Substitutions in a minibinder against an ESAT-6-like protein

A tryptophan on a loop stood out in an otherwise helical site on the target, an ESAT-6-like protein from Mycobacteriaceae. A 94-residue minibinder met this site mainly through its helices 1 and 3. All structures and effects on binding were computed, and none was measured.

Target sequence: MGMDNSLRVDPDVLDHGAAQLHAAHDAIQAALSRAHDSHETLQGAWRGRTADVGAQMWTDVHDKFRRHLDALADNATKLSVAAGLYRGQDASSGADIAQQM

Starting binder sequence: SRKAAKAAQSFVDAVDEIFKVLLKYPLSDDRKKQIKKIYKAFKKHKKIADKYIKKLEKLAEEENPDEEEVEETENEIFAKQFIITVLLKILKKN

In silico complex, binder last:
């Protein structure tokens, strides 16, 4: 297109991608929190029905999801940092920033 | 029972939202296929859970509900909660 060919990465595209990852992180984290709170309420209701196995399995699943959400947030932050670096080093430093990612 | 029905509905709806968000993002073809298969299984069990949750809500509105029917309905909801948790465990397997 009419963009400067020496700038191989559009910082606005990186920022848009970072915003999408943050939105996904926030939506999944909110949904996971609701699922967790609901599960804890149900655990109290199910006490006499092998509830301990379900609670242990849920705790494991919940912890693993949380860890992956943290990684998603970290990746979104890296995209935002890259966009800022591309803007500050316009045209001549795009390849160096891509290697850092 | 009313509290349990509301919590069960919130749980299955929250899990549904998780799948919907995951499927919106560009993923590898293999990962997307895997998530779609698991989501299909989830949707099947959610549909059944929705029916029993609605039944439990109706029973919770009765002054003297049949205790055996309440217990049976709660057992079905628990089974779906457990199955949905297993599906999420499969989804998060490396």
């Amino acid at each position: 297109m009419g963009m400067d060919n020496s700038l191989r990465v559009d910082p606005d595209v990186l920022d848009h991608g970072a915003a999408q990852l943050h939105a996904a992180h926030d939506a999944i984290q909110a949904a996971l929190s609701r699922a967790h709170d609901s599960h804890e309420t149900l655990q109290g209701a199910w006490r006499g029905r092998t509830a301990d196995v379900g609670a242990q399995m849920w705790t494991d699943v919940h912890d693993k999801f949380r860890r992956h959400l943290d990684a998603l947030a970290d990746n979104a932050t890296k995209l935002s940092v890259a966009a800022g670096l591309y803007r500050g080093q316009d045209a001549s430093s795009g390849a160096d920033i891509a290697q850092q990612m | 029972s009313r509290k349990a029905a509301k919590a069960a509905q919130s749980f299955v709806d929250a899990v549904d939202e998780i799948f919907k968000v995951l499927l919106k993002y560009p993923l590898s073809d293999d990962r997307k296929k895997q998530i779609k298969k698991i989501y299909k299984a989830f949707k099947k069990h959610k549909k059944i859970a929705d029916k029993y949750i609605k039944k439990l809500e109706k029973l919770a509105e009765e002054e003297n509900p049949d205790e055996e029917e309440v217990e049976e309905t709660e057992n079905e909801i628990f089974a779906k909660q457990f199955i949905i948790t297993v599906l999420l465990k499969i989804l998060k397997k490396n």

Binder helix 1 ran along the target from Ala24 to Leu42, while helix 3 reached from the loop tryptophan, Trp46, to target His68. Each step made one or more substitutions in the parent sequence, meaning the best binder up to that point.

Step 1. T85A shortened a helix 3 threonine that lay against target Met57 and Trp58. Evaluating T85A suggested poorer predicted binding, and the parent sequence was kept. The variant could not be placed reliably on the target, so its contacts offered no explanation.

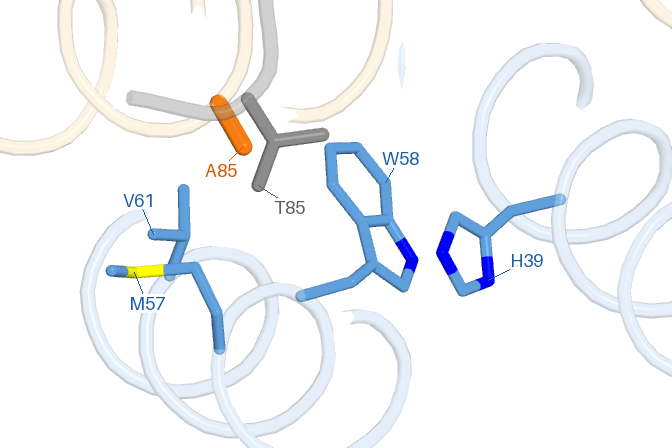
T85A is shown near target His39, Met57, Trp58 and Val61, with the old side chain gray, the new one orange and target residues blue. Each close-up shows one of several predicted models, with close polar atoms joined by dashes; a bond that most other predictions lack is treated as absent in the text.

Step 2. A8I/F11L altered helix 1, where Ala8 touched target Leu42 and Phe11 touched target Ala35, His39 and Trp58. Edited in this way, the binder was expected to bind less strongly, and the pair was dropped. No dependable model of the complex emerged, and neither substitution could be singled out.

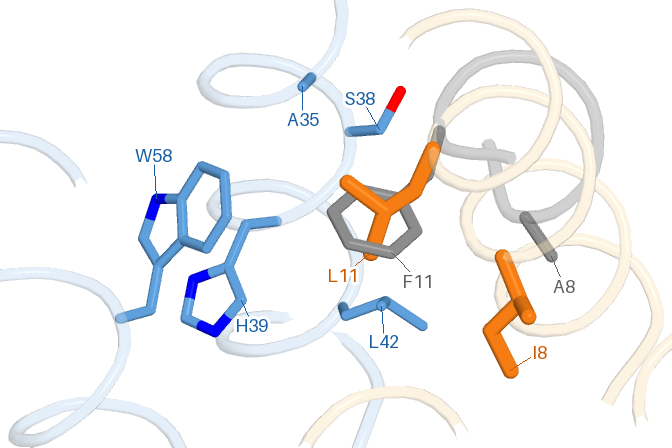
A8I/F11L is shown with target Ala35, His39, Leu42 and Trp58.

Step 3. N75E/T85A/V86S changed helix 3. Asn75 had hydrogen-bonded to target Arg49, Thr85 had met target Met57 and Trp58, and Val86 had also rested on that methionine. With these substitutions, the binder had a weaker predicted grip. Its position was again uncertain. T85A had already been unfavorable alone, so little could be learned about the other two.

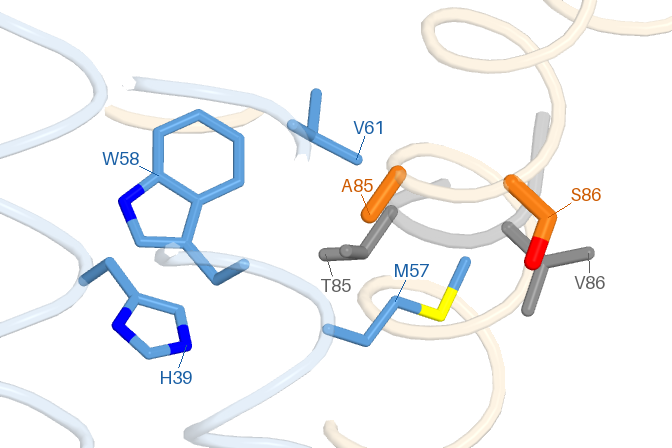
T85A/V86S appears beside target His39, Met57, Trp58 and Val61.

Step 4. A4V enlarged a helix 1 alanine that only grazed target Leu42 and Ala45. Modelling A4V suggested far better binding, and the variant became the parent sequence. Val4 still only grazed those residues, but binder Phe11, Phe78 and Gln81 gained contact with target Leu42, Ala45 and Trp46, respectively. Binder Ala8 left target Leu42, and binder Glu74 left target Trp46 and Arg49. The valine may have changed how the binder sat, since its own contacts did not explain so large an effect.

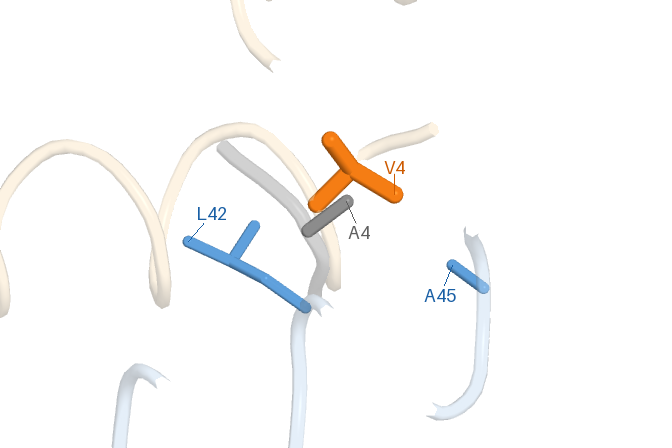
A4V is shown with target Leu42 and Ala45.

Step 5. A14S/E74L replaced a helix 1 alanine lying against target Arg34 and Ala35, and a helix 3 glutamate that now had no lasting partner on the target. So edited, the binder was predicted to bind less strongly, and both were discarded. Ser14 kept the same neighbors, and Leu74 found none. A hydroxyl in a snug spot or an exposed leucine might have been costly, but the contacts did not settle the matter.

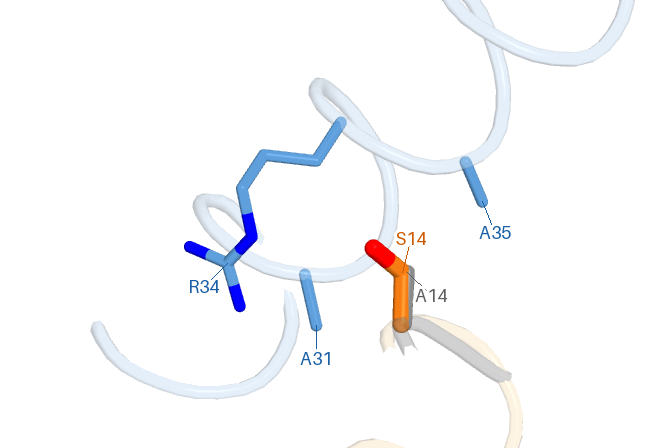
A14S is shown near target Ala31, Arg34 and Ala35.

Step 6. Y25L/Q81I replaced the binder's loop residue Tyr25, then touching target Leu72, and helix 3 residue Gln81, which hydrogen-bonded to target His39 and lay against target Leu42 and Trp46. With this pair, the binder was predicted to grip better, and both joined the parent sequence. Leu25 met target Ala24, while Ile81 retained only target Leu42, which binder Phe78 now reached too. Aliphatic side chains may have suited these nonpolar patches well enough to offset the lost hydrogen bond, although their separate effects were unknown.

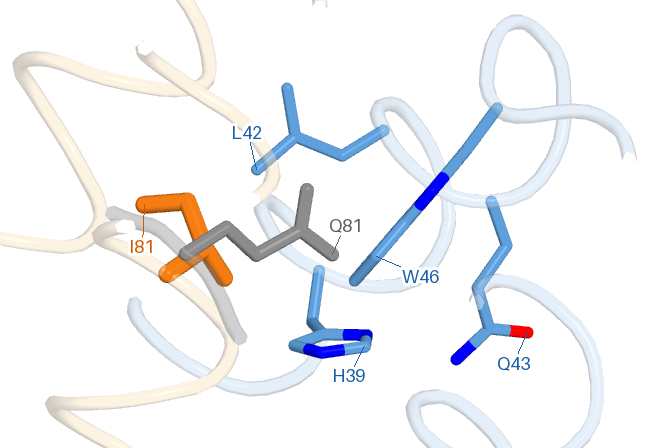
Q81I appears among target His39, Leu42, Gln43 and Trp46.

Step 7. F78M/F82N/T85S changed one face of helix 3. Phe78 had covered target Leu42, Ala45 and Trp46; Phe82, target Trp46, Val53, Gly54 and Met57; and Thr85, target Met57 and Trp58. Calculations on this variant suggested poorer binding. Met78 kept only target Trp46, Asn82 kept only target Met57, and Ser85 hardly reached the surface. The combined loss of nonpolar contact was the likely cause.

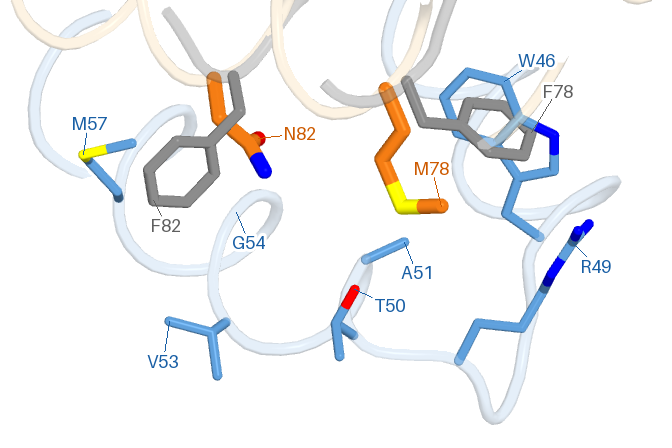
F78M/F82N is shown with target Trp46, Val53, Gly54 and Met57.

Step 8. P26N/L88W replaced a loop proline touching target Gln20 and a helix 3 leucine set against target Trp58, Val61 and Phe65. After these changes, the binder was expected to bind less strongly. Asn26 made no lasting contact, and Trp88 traded target Trp58 for Leu32. Binder Lys92 also left target Phe65 and approached the like charge of target Lys64. The bulky indole may have disturbed the fit, though losing the proline could also have mattered.

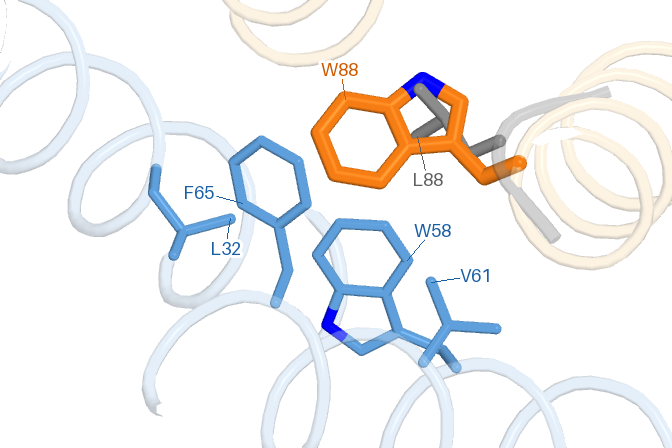
L88W is shown with target Leu32, Trp58, Val61 and Phe65.

Step 9. I18V/F82A trimmed Ile18 of helix 1, which touched target Ile28, Ala31, Leu32 and Phe65, and Phe82 of helix 3, which spanned target Trp46, Val53, Gly54 and Met57. With both trimmed, the binder had a poorer predicted grip. Val18 no longer reached target Leu32, and Ala82 merely brushed target Trp46 and Met57. Smaller side chains probably left hydrophobic surface uncovered, in keeping with step 7.

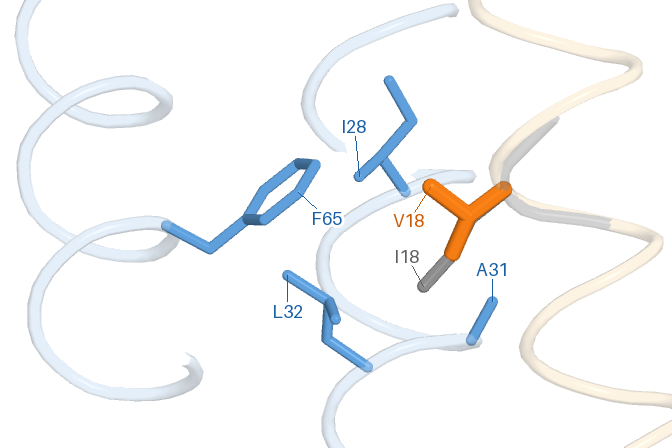
I18V appears beside target Ile28, Ala31, Leu32 and Phe65.

Step 10. K93D reversed the charge of a residue at the end of helix 3 that had no regular contact with the target. Evaluating K93D suggested essentially unchanged predicted binding, and it was not retained at this step. Asp93 formed a salt bridge with target Lys64, but binder Lys89 came near that same lysine. Attraction and repulsion may have cancelled, or an exposed salt bridge may have been worth little.

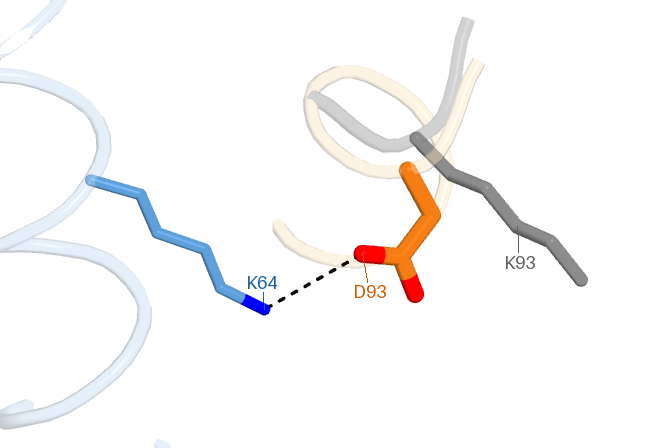
K93D is shown with target Lys64.

Step 11. L88R put arginine in place of the helix 3 leucine that met target Trp58, Val61 and Phe65. Carrying this substitution, the binder was predicted to bind far less strongly. Arg88 held on to target Trp58 alone. A charged group is costly to remove from water, and this nonpolar patch presumably offered nothing in return.

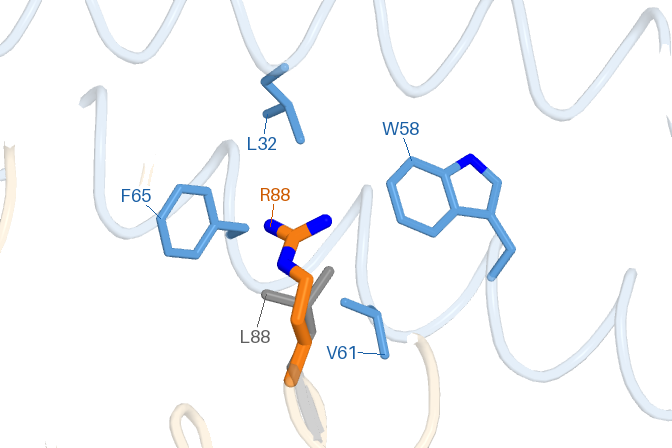
L88R is shown near target Leu32, Trp58, Val61 and Phe65.

Step 12. F11V removed the helix 1 ring that lay against target Ala35, His39 and Trp58. With F11V, the modelled binder gripped the target less well. Val11 touched target Ser38 and His39 but not Ala35 or Trp58. Phenylalanine had bridged two target helices, and valine was probably too short to do so.

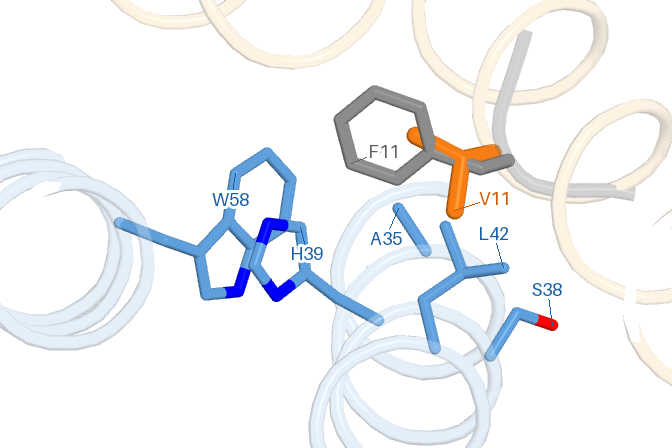
F11V appears with target Ala35, Ser38, His39 and Trp58.

Step 13. A7R/S10E introduced charges into helix 1, where Ala7 touched target Ser38, Thr41 and Leu42, and Ser10 hydrogen-bonded to target Ser38. Modelling the pair suggested little change in binding, so the parent sequence stayed. Arg7 kept the alanine's neighbors, and Glu10 kept the hydrogen bond. These positions probably lay near the rim, where long side chains could leave their charges in water.

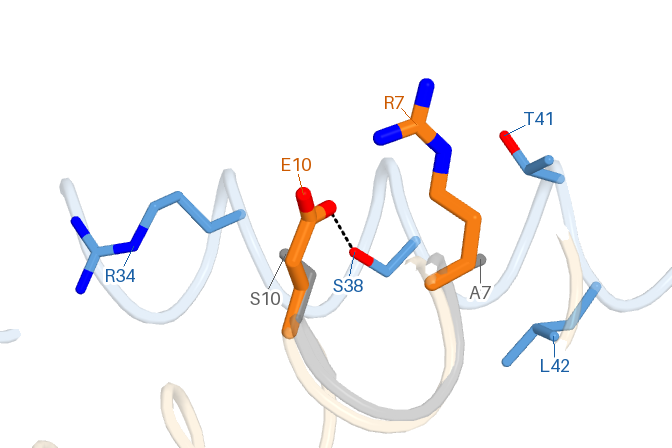
A7R/S10E is shown with target Arg34, Ser38, Thr41 and Leu42.

Step 14. A41I/K92V/K93D altered helix 2 and the end of helix 3. Binder Ala41 and Lys93 had no lasting target contacts, whereas Lys92 lay against target Lys64, Phe65 and His68 and hydrogen-bonded to the histidine. So edited, the binder was expected to bind more strongly, and all three entered the parent sequence. Val92 kept those neighbors, added target Val61 and bonded to target His68 through its backbone; Ile41 stayed off the interface. Binder Asp93 and Lys89 formed salt bridges with target Lys64 and Asp60, respectively, though each also lay near a like charge. Since K93D alone had changed little, nonpolar contact from Val92 was a plausible but unisolated contributor.

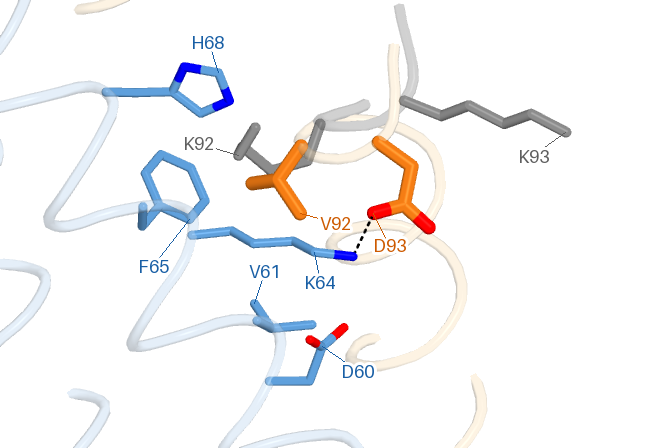
K92V/K93D is shown with target Asp60, Val61, Lys64, Phe65 and His68.

Step 15. S10N/L25P/F78Y changed the helix 1 serine bonded to target Ser38, the loop leucine on target Ala24, and the helix 3 ring on target Leu42, Ala45 and Trp46. With these, the predicted grip was about the same, and none was kept. Asn10 lost the hydrogen bond, Pro25 disengaged, and Tyr78 retained only target Trp46. Nearby loop residues may have compensated, as binder Pro26 met target Gln20 and binder Leu27 met target Ala24 and Leu72.

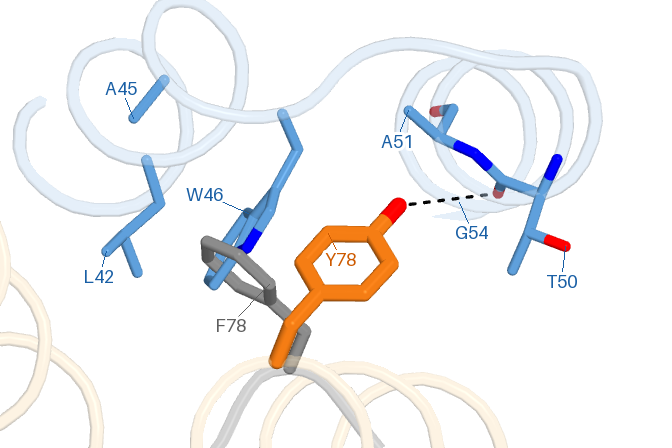
F78Y appears beside target Leu42, Ala45 and Trp46.

Step 16. S10W/L88W/K89W placed tryptophans in helices 1 and 3. Ser10 had bonded to target Ser38, Leu88 had touched target Trp58 and Val61, and Lys89 had lain along target Met57 and Val61 while pairing with target Asp60. Calculations suggested far poorer binding. Trp10 scarcely met the target, Trp88 exchanged target Trp58 for Phe65, and Trp89 replaced the salt bridge with a hydrogen bond. Excess bulk was a likely cause. As in steps 8 and 11, leucine had been removed from position 88, but its share of this loss was unknown.

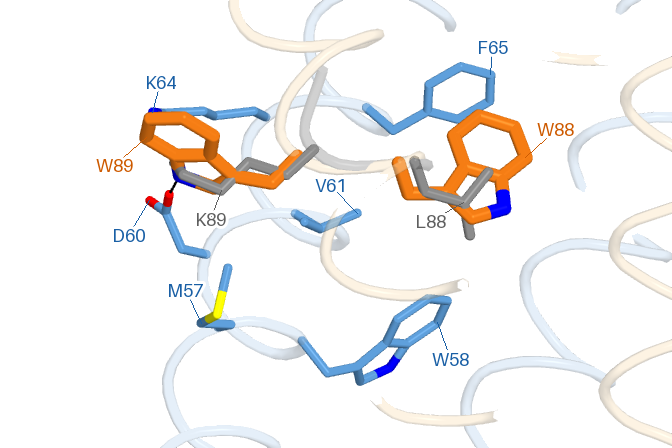
L88W/K89W is shown with target Met57, Trp58, Asp60, Val61 and Phe65.

Step 17. K3H/F11A/F82M replaced Lys3, which touched target Thr41; Phe11, which touched target Ala35, His39 and Trp58; and Phe82, which touched target Trp46, Val53, Gly54 and Met57. After these changes, the binder was predicted to bind less strongly. His3 and Ala11 made only glancing contact, while Met82 stayed engaged, exchanging target Val53 for Thr50. Loss of the ring at binder position 11 would fit step 12, although the other substitutions may have contributed.

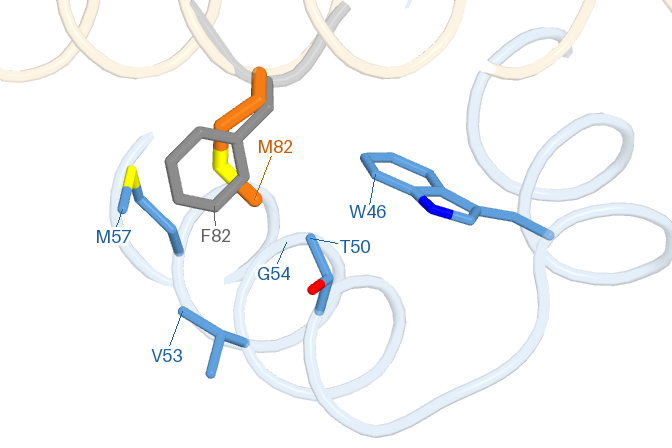
F82M is shown near target Trp46, Thr50, Val53, Gly54 and Met57.

Step 18. A14Q/E17M altered helix 1, where Ala14 rested on target Arg34 and Ala35 and Glu17 on target Ala31. With this pair, the binder was predicted to grip about as well as before, and the parent sequence was kept. Gln14 added contact with target Ala31 and a hydrogen bond to target Arg34, while Met17 kept the glutamate's neighbor. Binder Leu88 lost target Trp58, which may have offset any gain.

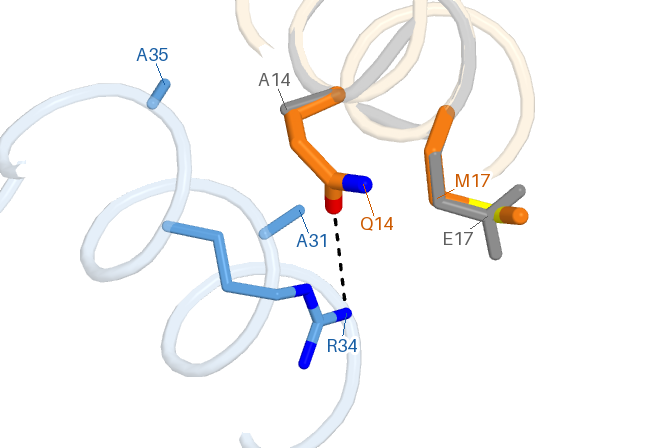
A14Q/E17M appears with target Ala31, Arg34 and Ala35.

The best design overall came from step 14. It carried A4V/Y25L/A41I/Q81I/K92V/K93D, had a confidently modelled interface, and was predicted to bind far better than the starting binder.

Final binder sequence: SRKVAKAAQSFVDAVDEIFKVLLKLPLSDDRKKQIKKIYKIFKKHKKIADKYIKKLEKLAEEENPDEEEVEETENEIFAKIFIITVLLKILVDN

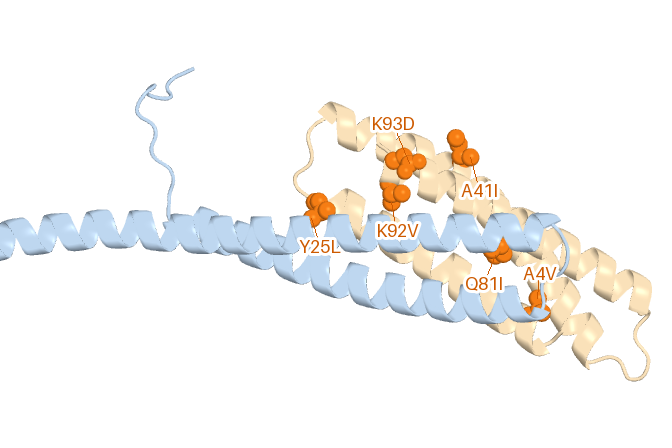
The whole final complex is shown with the target pale blue, the binder pale orange and the side chains that differ from the start as orange spheres.

For this target, the predictions favored a hydrophobic binder face with closely matched side-chain sizes. The clearest evidence, from single substitutions, supported phenylalanine at binder position 11, reaching target His39 and Trp58; leucine at 88, against target Trp58 and Val61; and valine at 4 and threonine at 85 over alanine. Combined substitutions gave less direct support to isoleucine at 18 and to large nonpolar residues at 78 and 82, around target Trp46. They also favored aliphatic residues at binder positions 25, 81 and 92.

Binder positions 7, 10 and 14 accepted some longer polar side chains in combination, but an added salt bridge or hydrogen bond did not ensure better predicted binding. The changes to avoid, according to the predictions, were a positive charge at 88, a small residue at 11 and, less certainly, tryptophan at 88 or a small or polar residue at 82.